The target is adenosylcobinamide kinase from Bacillaceae, an enzyme of cobalamin (vitamin B12) biosynthesis. The site is made largely of loops, flanked by strand and helix, and it mixes aromatic, aliphatic and charged side chains. The binder is a helical minibinder of 89 residues.

Target sequence: MHFITGGYFNGKAKWVRDQFGLSERSDYLWLSAYQSNKLELPFQNKEKQLLIIEGVEQYIKKWIDLDIDIQIIRAQAKDLVEKAVNWEQAHKNNKLILIGTDISKGIVPIEKKDRQWRDITGWVYQDIVANSDSVYMVWYGISKRIK

Starting binder: GIGLAGMSADERLYVIRKIIREVLGHHGLNDEFKRLVHSPGVNDRRIEAFVRKVMSKIRRDYPLTPSDYREIFDFFFREFRKFVAIVHQ

A model of the two together, with the target as the first chain:
Amino acid sequence: MHFITGGYFNGKAKWVRDQFGLSERSDYLWLSAYQSNKLELPFQNKEKQLLIIEGVEQYIKKWIDLDIDIQIIRAQAKDLVEKAVNWEQAHKNNKLILIGTDISKGIVPIEKKDRQWRDITGWVYQDIVANSDSVYMVWYGISKRIK
Amino acid sequence: GIGLAGMSADERLYVIRKIIREVLGHHGLNDEFKRLVHSPGVNDRRIEAFVRKVMSKIRRDYPLTPSDYREIFDFFFREFRKFVAIVHQ
Repeated sequence: MHFITGGYFNGKAKWVRDQFGLSERSDYLWLSAYQSNKLELPFQNKEKQLLIIEGVEQYIKKWIDLDIDIQIIRAQAKDLVEKAVNWEQAHKNNKLILIGTDISKGIVPIEKKDRQWRDITGWVYQDIVANSDSVYMVWYGISKRIK
Repeated sequence: GIGLAGMSADERLYVIRKIIREVLGHHGLNDEFKRLVHSPGVNDRRIEAFVRKVMSKIRRDYPLTPSDYREIFDFFFREFRKFVAIVHQ
């Protein structure tokens, strides 16, 4: 599994598209929290061997904004990562890419929901990094492998 | 456009990052920027020189207050130094 992180407007999605040559292939599925709340993993579609999940922190934000209980949110975030990893392990050619914005920078938020969002996202990212073969930080289109 | 005054801290960071990215792209600075980040001889003087070049373009394109320009400079310079440290560790 590969994890791509960095701040807003740092070019993470473009970097992934360029790095994996997505303009030249059709065997990928791009699931984005910016486009939909649905997370349908392609277990039945063997033509999709590359799965990109964009906006891990945005799924968490949506759950917090719906006033879902924090313990349920933690369980749902963990389940999201586990199901995606299980999909990757279901076939030797499957490859998983997670894209998550680094939301830990700046002043500590005043609002409780924003603090919860940063805390839960930080916890989830630690788990993602532990399970990742590689981690890239992207900063204004420049990447550095940090794991 | 509108100055950064009255924005929350998160809103200011969002706008500052957007301005920097737009200027790097619009003025064709991305290749020079990438070369500097990876340069074995990169140091604070070279980082500052590049940041000042970007600030000169920001001043052309974005009518902001002197306080706003100082905030953008400080933010970009600080983040640049951090990223260079990561790249060269």

All structures and shifts in binding described here are computed, and none has been measured. Each mutant carries one change to the binder and is compared with the parent sequence, meaning the best design up to that point.

## Mutant 1: p.Phe80Gln

Binder Phe80, in helix 4, rests against target Trp139. Set against the parent sequence, p.Phe80Gln is predicted to bind far more weakly. No reliable pose emerges, so the new contacts are unknown, but a polar amide is probably a poor substitute for a ring beside tryptophan. Phe80 stays.

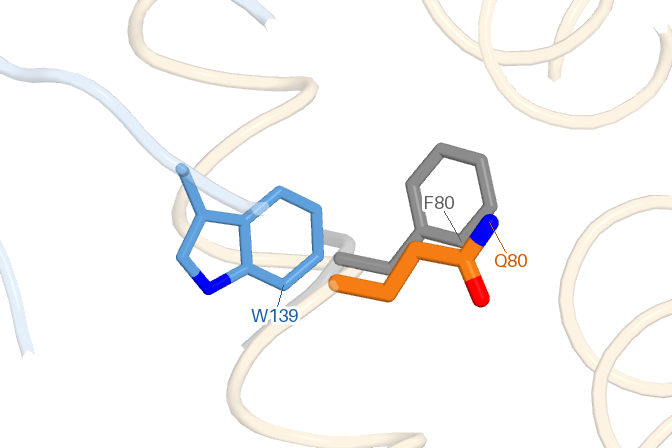
The p.Phe80Gln change beside target Trp139, with the old side chain gray, the new one orange and the target blue. In every panel, a dashed line is a polar contact in that particular model; some don't hold up in repeat predictions, and the text doesn't count them.

## Mutant 2: p.Phe76Gln

One turn earlier, binder Phe76 touches target Trp139 and Tyr140. The p.Phe76Gln variant's modelled grip on the target is much looser than before. The binder cannot be placed with confidence. Presumably these two target rings need a nonpolar partner here, and the change is dropped.

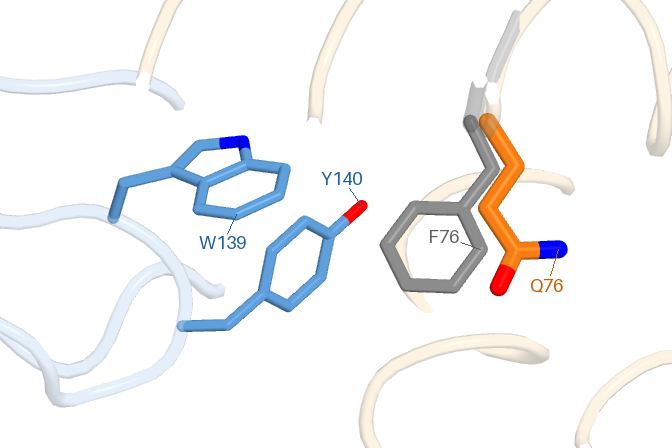
The p.Phe76Gln mutant laid onto the parent's pose, with target Trp139 and Tyr140.

## Mutant 3: p.Arg21Glu

Binder Arg21, in helix 1, lies against target Phe9 and Tyr140, and p.Arg21Glu reverses its charge. The predicted effect is unfavorable for binding. Without a dependable pose, one can only suggest that a carboxylate is costly to tuck between those rings. The parent sequence stands.

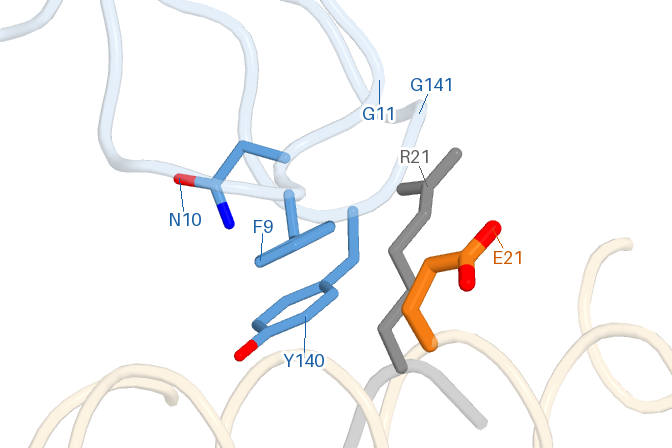
The p.Arg21Glu change near target Phe9, Asn10 and Tyr140.

## Mutant 4: p.Arg21Ala

Here the same arginine, next to target Phe9 and Tyr140, is cut back to a methyl group. In the prediction, p.Arg21Ala is a gain for binding, and it is carried forward.

Ala21 touches only target Tyr140, while binder Lys82 comes close to the like-charged target Lys105. Neither explains a gain. Given the glutamate result, this spot may simply suit a small, uncharged residue.

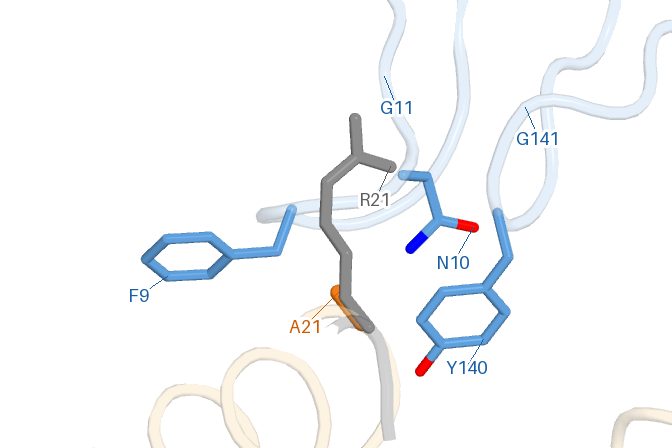
The p.Arg21Ala change near target Phe9, Asn10 and Tyr140.

## Mutant 5: p.Phe80Met

Binder Phe80, the partner of target Trp139, becomes a flexible but still nonpolar residue. Following p.Phe80Met, the complex is expected to be far less stable, so Phe80 is kept. No trustworthy pose is found. Hydrophobicity alone seems insufficient, and the ring's flat, rigid shape may matter.

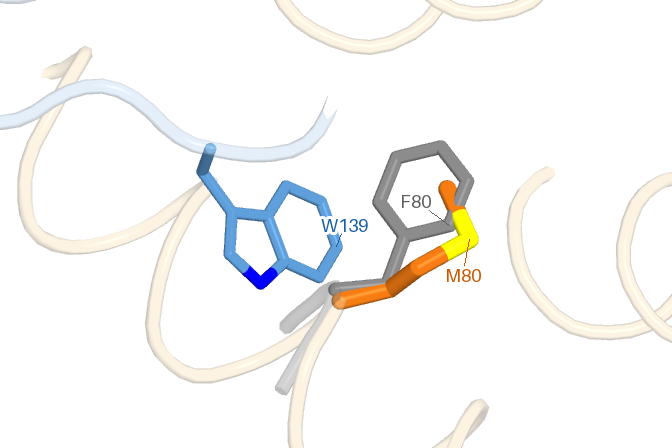
The p.Phe80Met change beside target Trp139.

## Mutant 6: p.Asp10Phe

Binder Asp10, in helix 1, sits near another negative charge, target Asp114. Per the model, p.Asp10Phe probably boosts affinity by a large margin, and it joins the parent sequence.

Phe10 nestles among target Ile103, Pro109, Asp114, Trp117 and Arg118. Binder Ala9 and Leu13 now reach target Pro109 and Ile103 respectively, and binder Arg17 hydrogen-bonds to the backbone of target Asp102. The change likely both removes a repulsion and fills a partly hydrophobic pocket, though this mutant cannot separate the two effects.

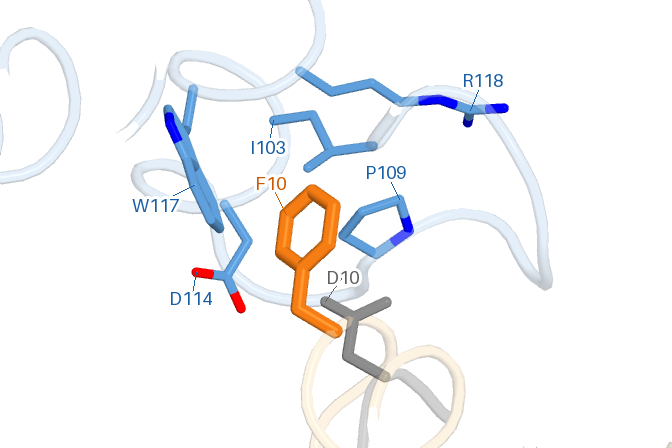
The p.Asp10Phe change among target Ile103, Pro109, Asp114, Trp117 and Arg118.

## Mutant 7: p.Ser8Tyr

Binder Ser8, a loop residue, only grazes target Asp114. Compared with the parent sequence, p.Ser8Tyr gives far weaker predicted binding and is set aside.

Tyr8 finds no lasting partner. Binder Val87 gains a backbone hydrogen bond to target Lys144, but binder Ala9, Phe10 and Leu13 lose target Pro109, Arg118 and Ile103 respectively. The bulky ring may unseat the start of helix 1.

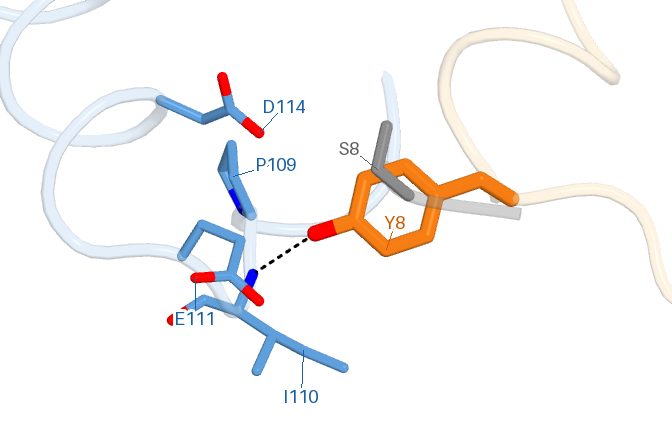
The p.Ser8Tyr change near target Pro109, Glu111 and Asp114.

## Mutant 8: p.Arg17Val

Binder Arg17, in helix 1, contacts target Gly7 and Tyr8 and hydrogen-bonds to the backbone of target Asp102. The p.Arg17Val variant's computed hold on the target is looser, so arginine remains.

Val17 touches target Tyr8 and Tyr140, but its side chain cannot hydrogen-bond, a plausible cause of the drop. Target Lys105 gains contact with binder Phe75 and a salt bridge with binder Glu79, while binder Phe10 and Ile86 let go of target Arg118 and Lys144.

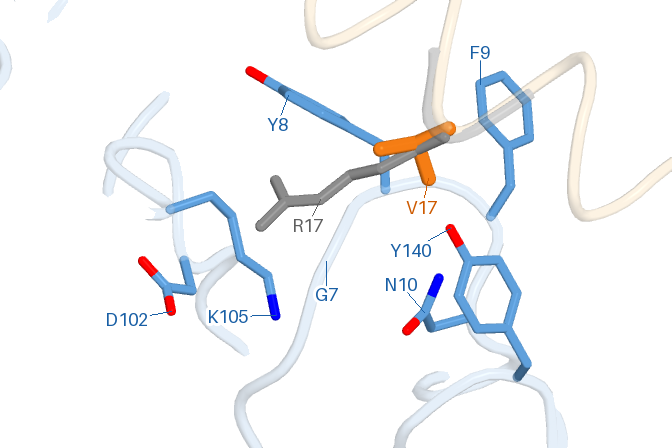
The p.Arg17Val change near target Gly7, Tyr8, Asp102 and Tyr140.

## Mutant 9: p.Ala9Trp

Binder Ala9, in helix 1, fits against target Ile107 and Pro109. For p.Ala9Trp, the modelled effect on binding is unfavorable, and alanine stays.

Trp9 reaches target Ile103, Pro109, Asp114 and Trp117. Binder Phe10 picks up target Tyr8 but gives up target Pro109, Asp114 and Arg118, so the two large rings appear to compete for one pocket.

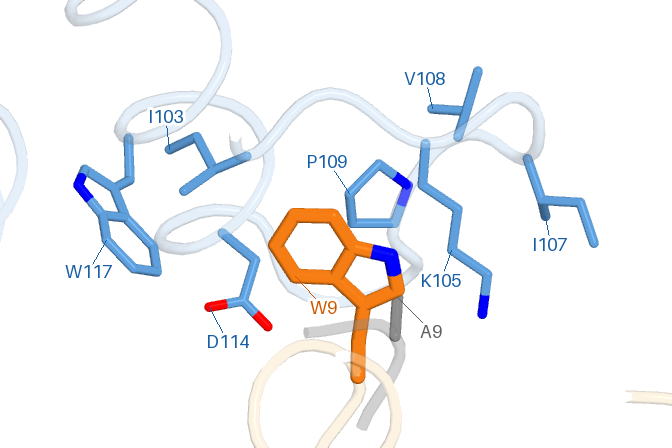
The p.Ala9Trp change among target Ile103, Ile107, Pro109, Asp114 and Trp117.

## Mutant 10: p.Phe75Tyr

Binder Phe75, in helix 4, brushes target Lys105, Gly106 and Tyr140. The p.Phe75Tyr change is predicted to be roughly binding-neutral and is not adopted.

Tyr75 still only skims target Lys105 and Tyr140, suggesting the hydroxyl has little to do. Binder Arg17 and Val87 gain backbone hydrogen bonds to target Tyr140 and Lys144. Binder Phe10 loses target Arg118, so that loss need not signal a worse design.

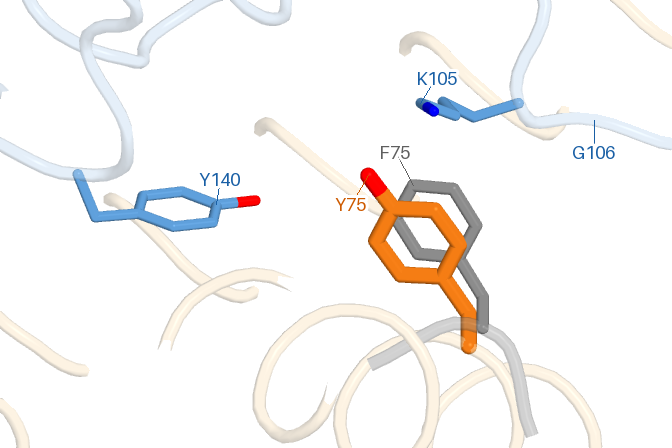
The p.Phe75Tyr change near target Lys105, Gly106 and Tyr140.

## Mutant 11: p.Ile86Trp

Late in helix 4, binder Ile86 leans on target Met137 and Lys144. After p.Ile86Trp, the modelled complex is much less stable, and the change is discarded. Trp86 keeps only target Met137. It may be too bulky to lie along the strands, although the contacts hardly explain so large a drop.

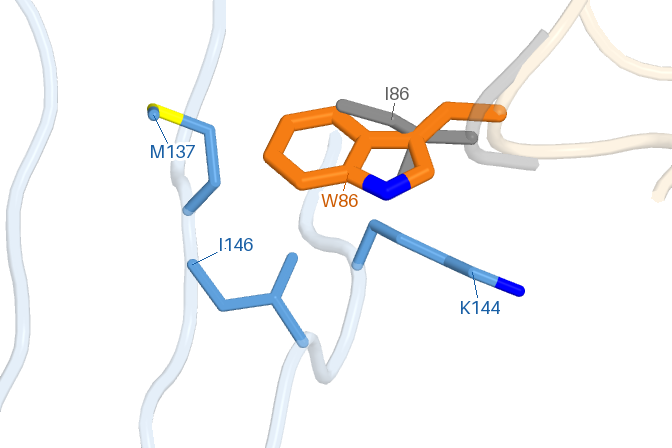
The p.Ile86Trp change beside target Met137, Lys144 and Ile146.

## Mutant 12: p.Phe80Leu

A branched aliphatic side chain replaces binder Phe80 against target Trp139. According to the model, p.Phe80Leu probably lowers affinity, so the parent sequence is unchanged.

Leu80 still meets target Trp139. Target Lys144 gains a backbone hydrogen bond with binder Val87 but loses binder Phe83 and Ile86. With glutamine, methionine and leucine all falling short, the aromatic ring looks like the important feature.

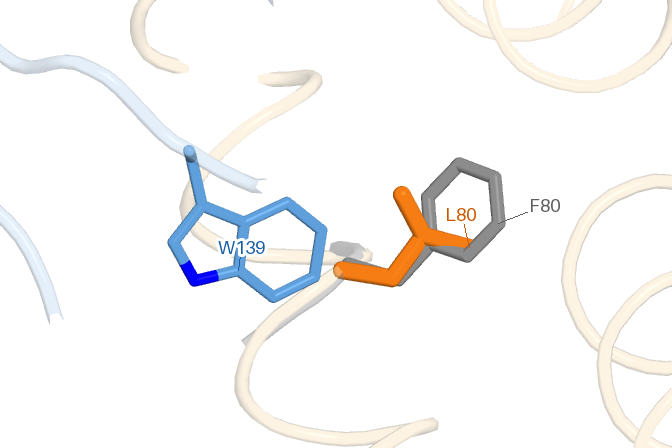
The p.Phe80Leu change beside target Trp139.

## Mutant 13: p.Tyr14Ile

Binder Tyr14, in helix 1, sits against target Tyr8 and Phe9. Relative to the parent sequence, p.Tyr14Ile is computed to bind more weakly, and tyrosine is retained.

Ile14 touches both rings, yet binder Ala9 loses target Pro109, and binder Phe10 loses target Ile103 and Arg118. A beta-branched residue may seat the helix differently.

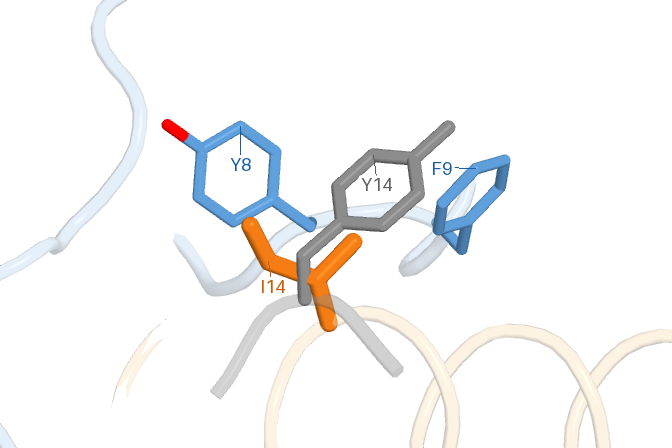
The p.Tyr14Ile change beside target Tyr8 and Phe9.

## Mutant 14: p.Leu13Met

Binder Leu13, in helix 1, presses on target Ile103 and Lys105. With p.Leu13Met, the predicted grip is looser than before, so leucine stays. Met13 makes only glancing contact with target Lys105 and Gly106, and binder Phe10 loses target Arg118. Leucine's compact fork probably covers this patch better.

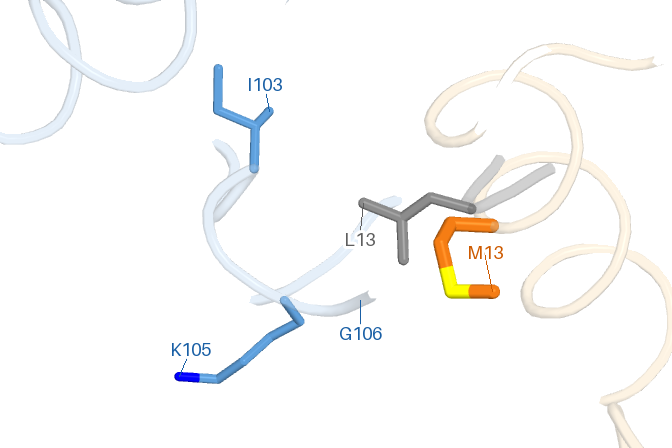
The p.Leu13Met change near target Ile103, Lys105 and Gly106.

## Mutant 15: p.Ala9Pro

Binder Ala9, against target Ile107 and Pro109, becomes proline. The expected effect of p.Ala9Pro is unfavorable for binding, and it is not kept. Pro9 holds both contacts, but binder Phe10 and Leu13 lose target Arg118 and Ile103. Proline's constrained backbone may shift the following turn.

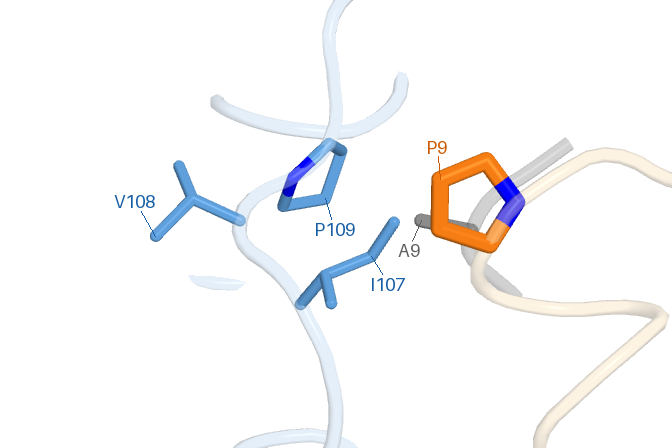
The p.Ala9Pro change beside target Ile107, Val108 and Pro109.

## Mutant 16: p.Arg17Glu

This change reverses the charge of binder Arg17, which touches target Gly7 and Tyr8 and bonds to the backbone of target Asp102. As modelled, p.Arg17Glu is a gain for binding, and it enters the parent sequence.

Glu17 keeps the first two contacts and trades the bond for a polar network. It hydrogen-bonds to target Asn10, Tyr140 and the Tyr8 backbone, adds a backbone hydrogen bond to target Tyr140, and forms a salt bridge with target Lys105. Binder Leu13 and Phe75 also gain target Tyr8 and Lys105. Several donors and a positive charge likely suit a carboxylate better than arginine, whereas valine's side chain can satisfy none of them.

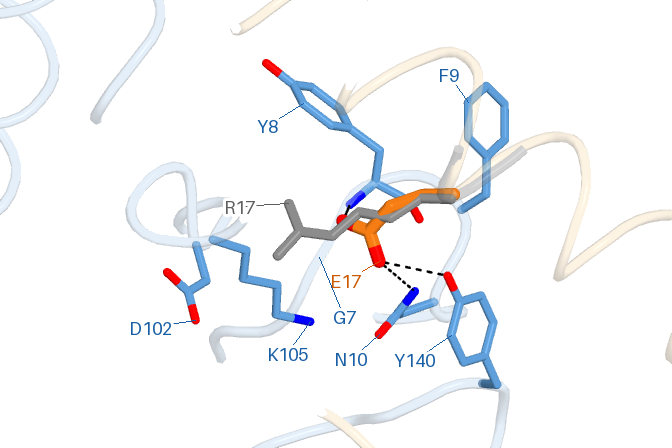
The p.Arg17Glu change among target Gly7, Tyr8, Asn10, Asp102, Lys105 and Tyr140.

## Mutant 17: p.Glu71Pro

Binder Glu71, in helix 4, scarcely reaches target Ile107. Following p.Glu71Pro, the complex is predicted to be about equally stable, and the change is left out. Pro71 has no consistent target contact, while binder Ala21 picks up target Phe9. The position seems too peripheral to matter much.

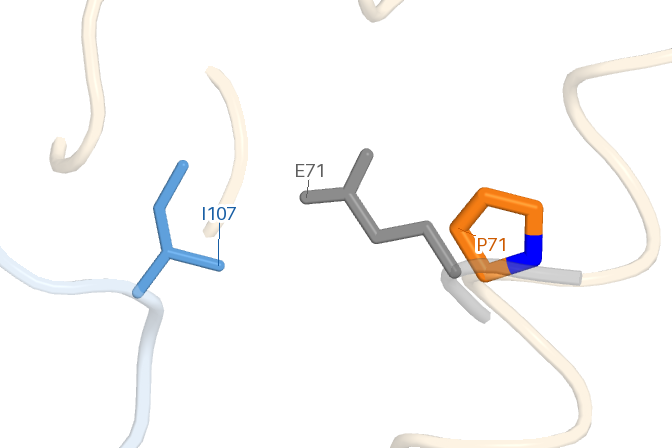
The p.Glu71Pro change near target Ile107.

## What the predictions favor

The best design combines p.Asp10Phe, p.Arg17Glu and p.Arg21Ala. It is predicted to bind far better than the start, with a confidently modelled interface.

Final binder: GIGLAGMSAFERLYVIEKIIAEVLGHHGLNDEFKRLVHSPGVNDRRIEAFVRKVMSKIRRDYPLTPSDYREIFDFFFREFRKFVAIVHQ

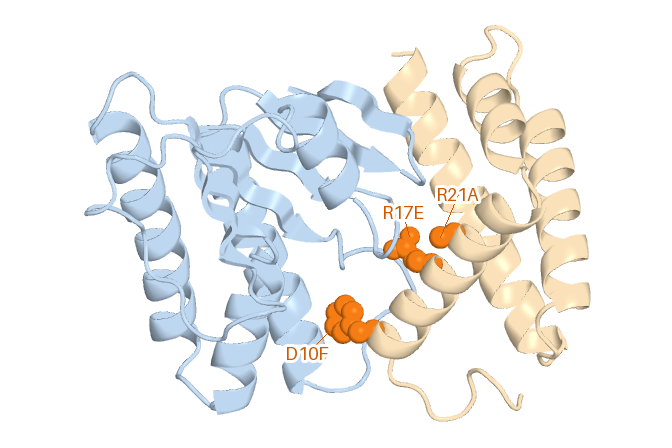
The final complex, with the target pale blue, the binder pale orange and the side chains that differ from the start as orange spheres.

On binder helix 1, the predictions favor phenylalanine at position 10, in the pocket around target Ile103, Pro109 and Trp117. They also favor glutamate at 17, facing target Asn10, Lys105 and Tyr140, and a small neutral residue at 21. Binder Ala9, Leu13 and Tyr14 outperform the replacements tried.

On helix 4, they favor aromatic Phe76 and Phe80 against target Trp139, and the moderately sized Ile86 against target Met137. Binder Phe33 and Phe83 also cover this surface, though neither is varied.

They disfavor glutamine at binder positions 76 and 80, aliphatic stand-ins at 80, large rings at 8, 9 and 86, and proline at 9. Charge has to be judged locally: an acid is the best option tried at binder position 17, but the poorest at 10 and 21.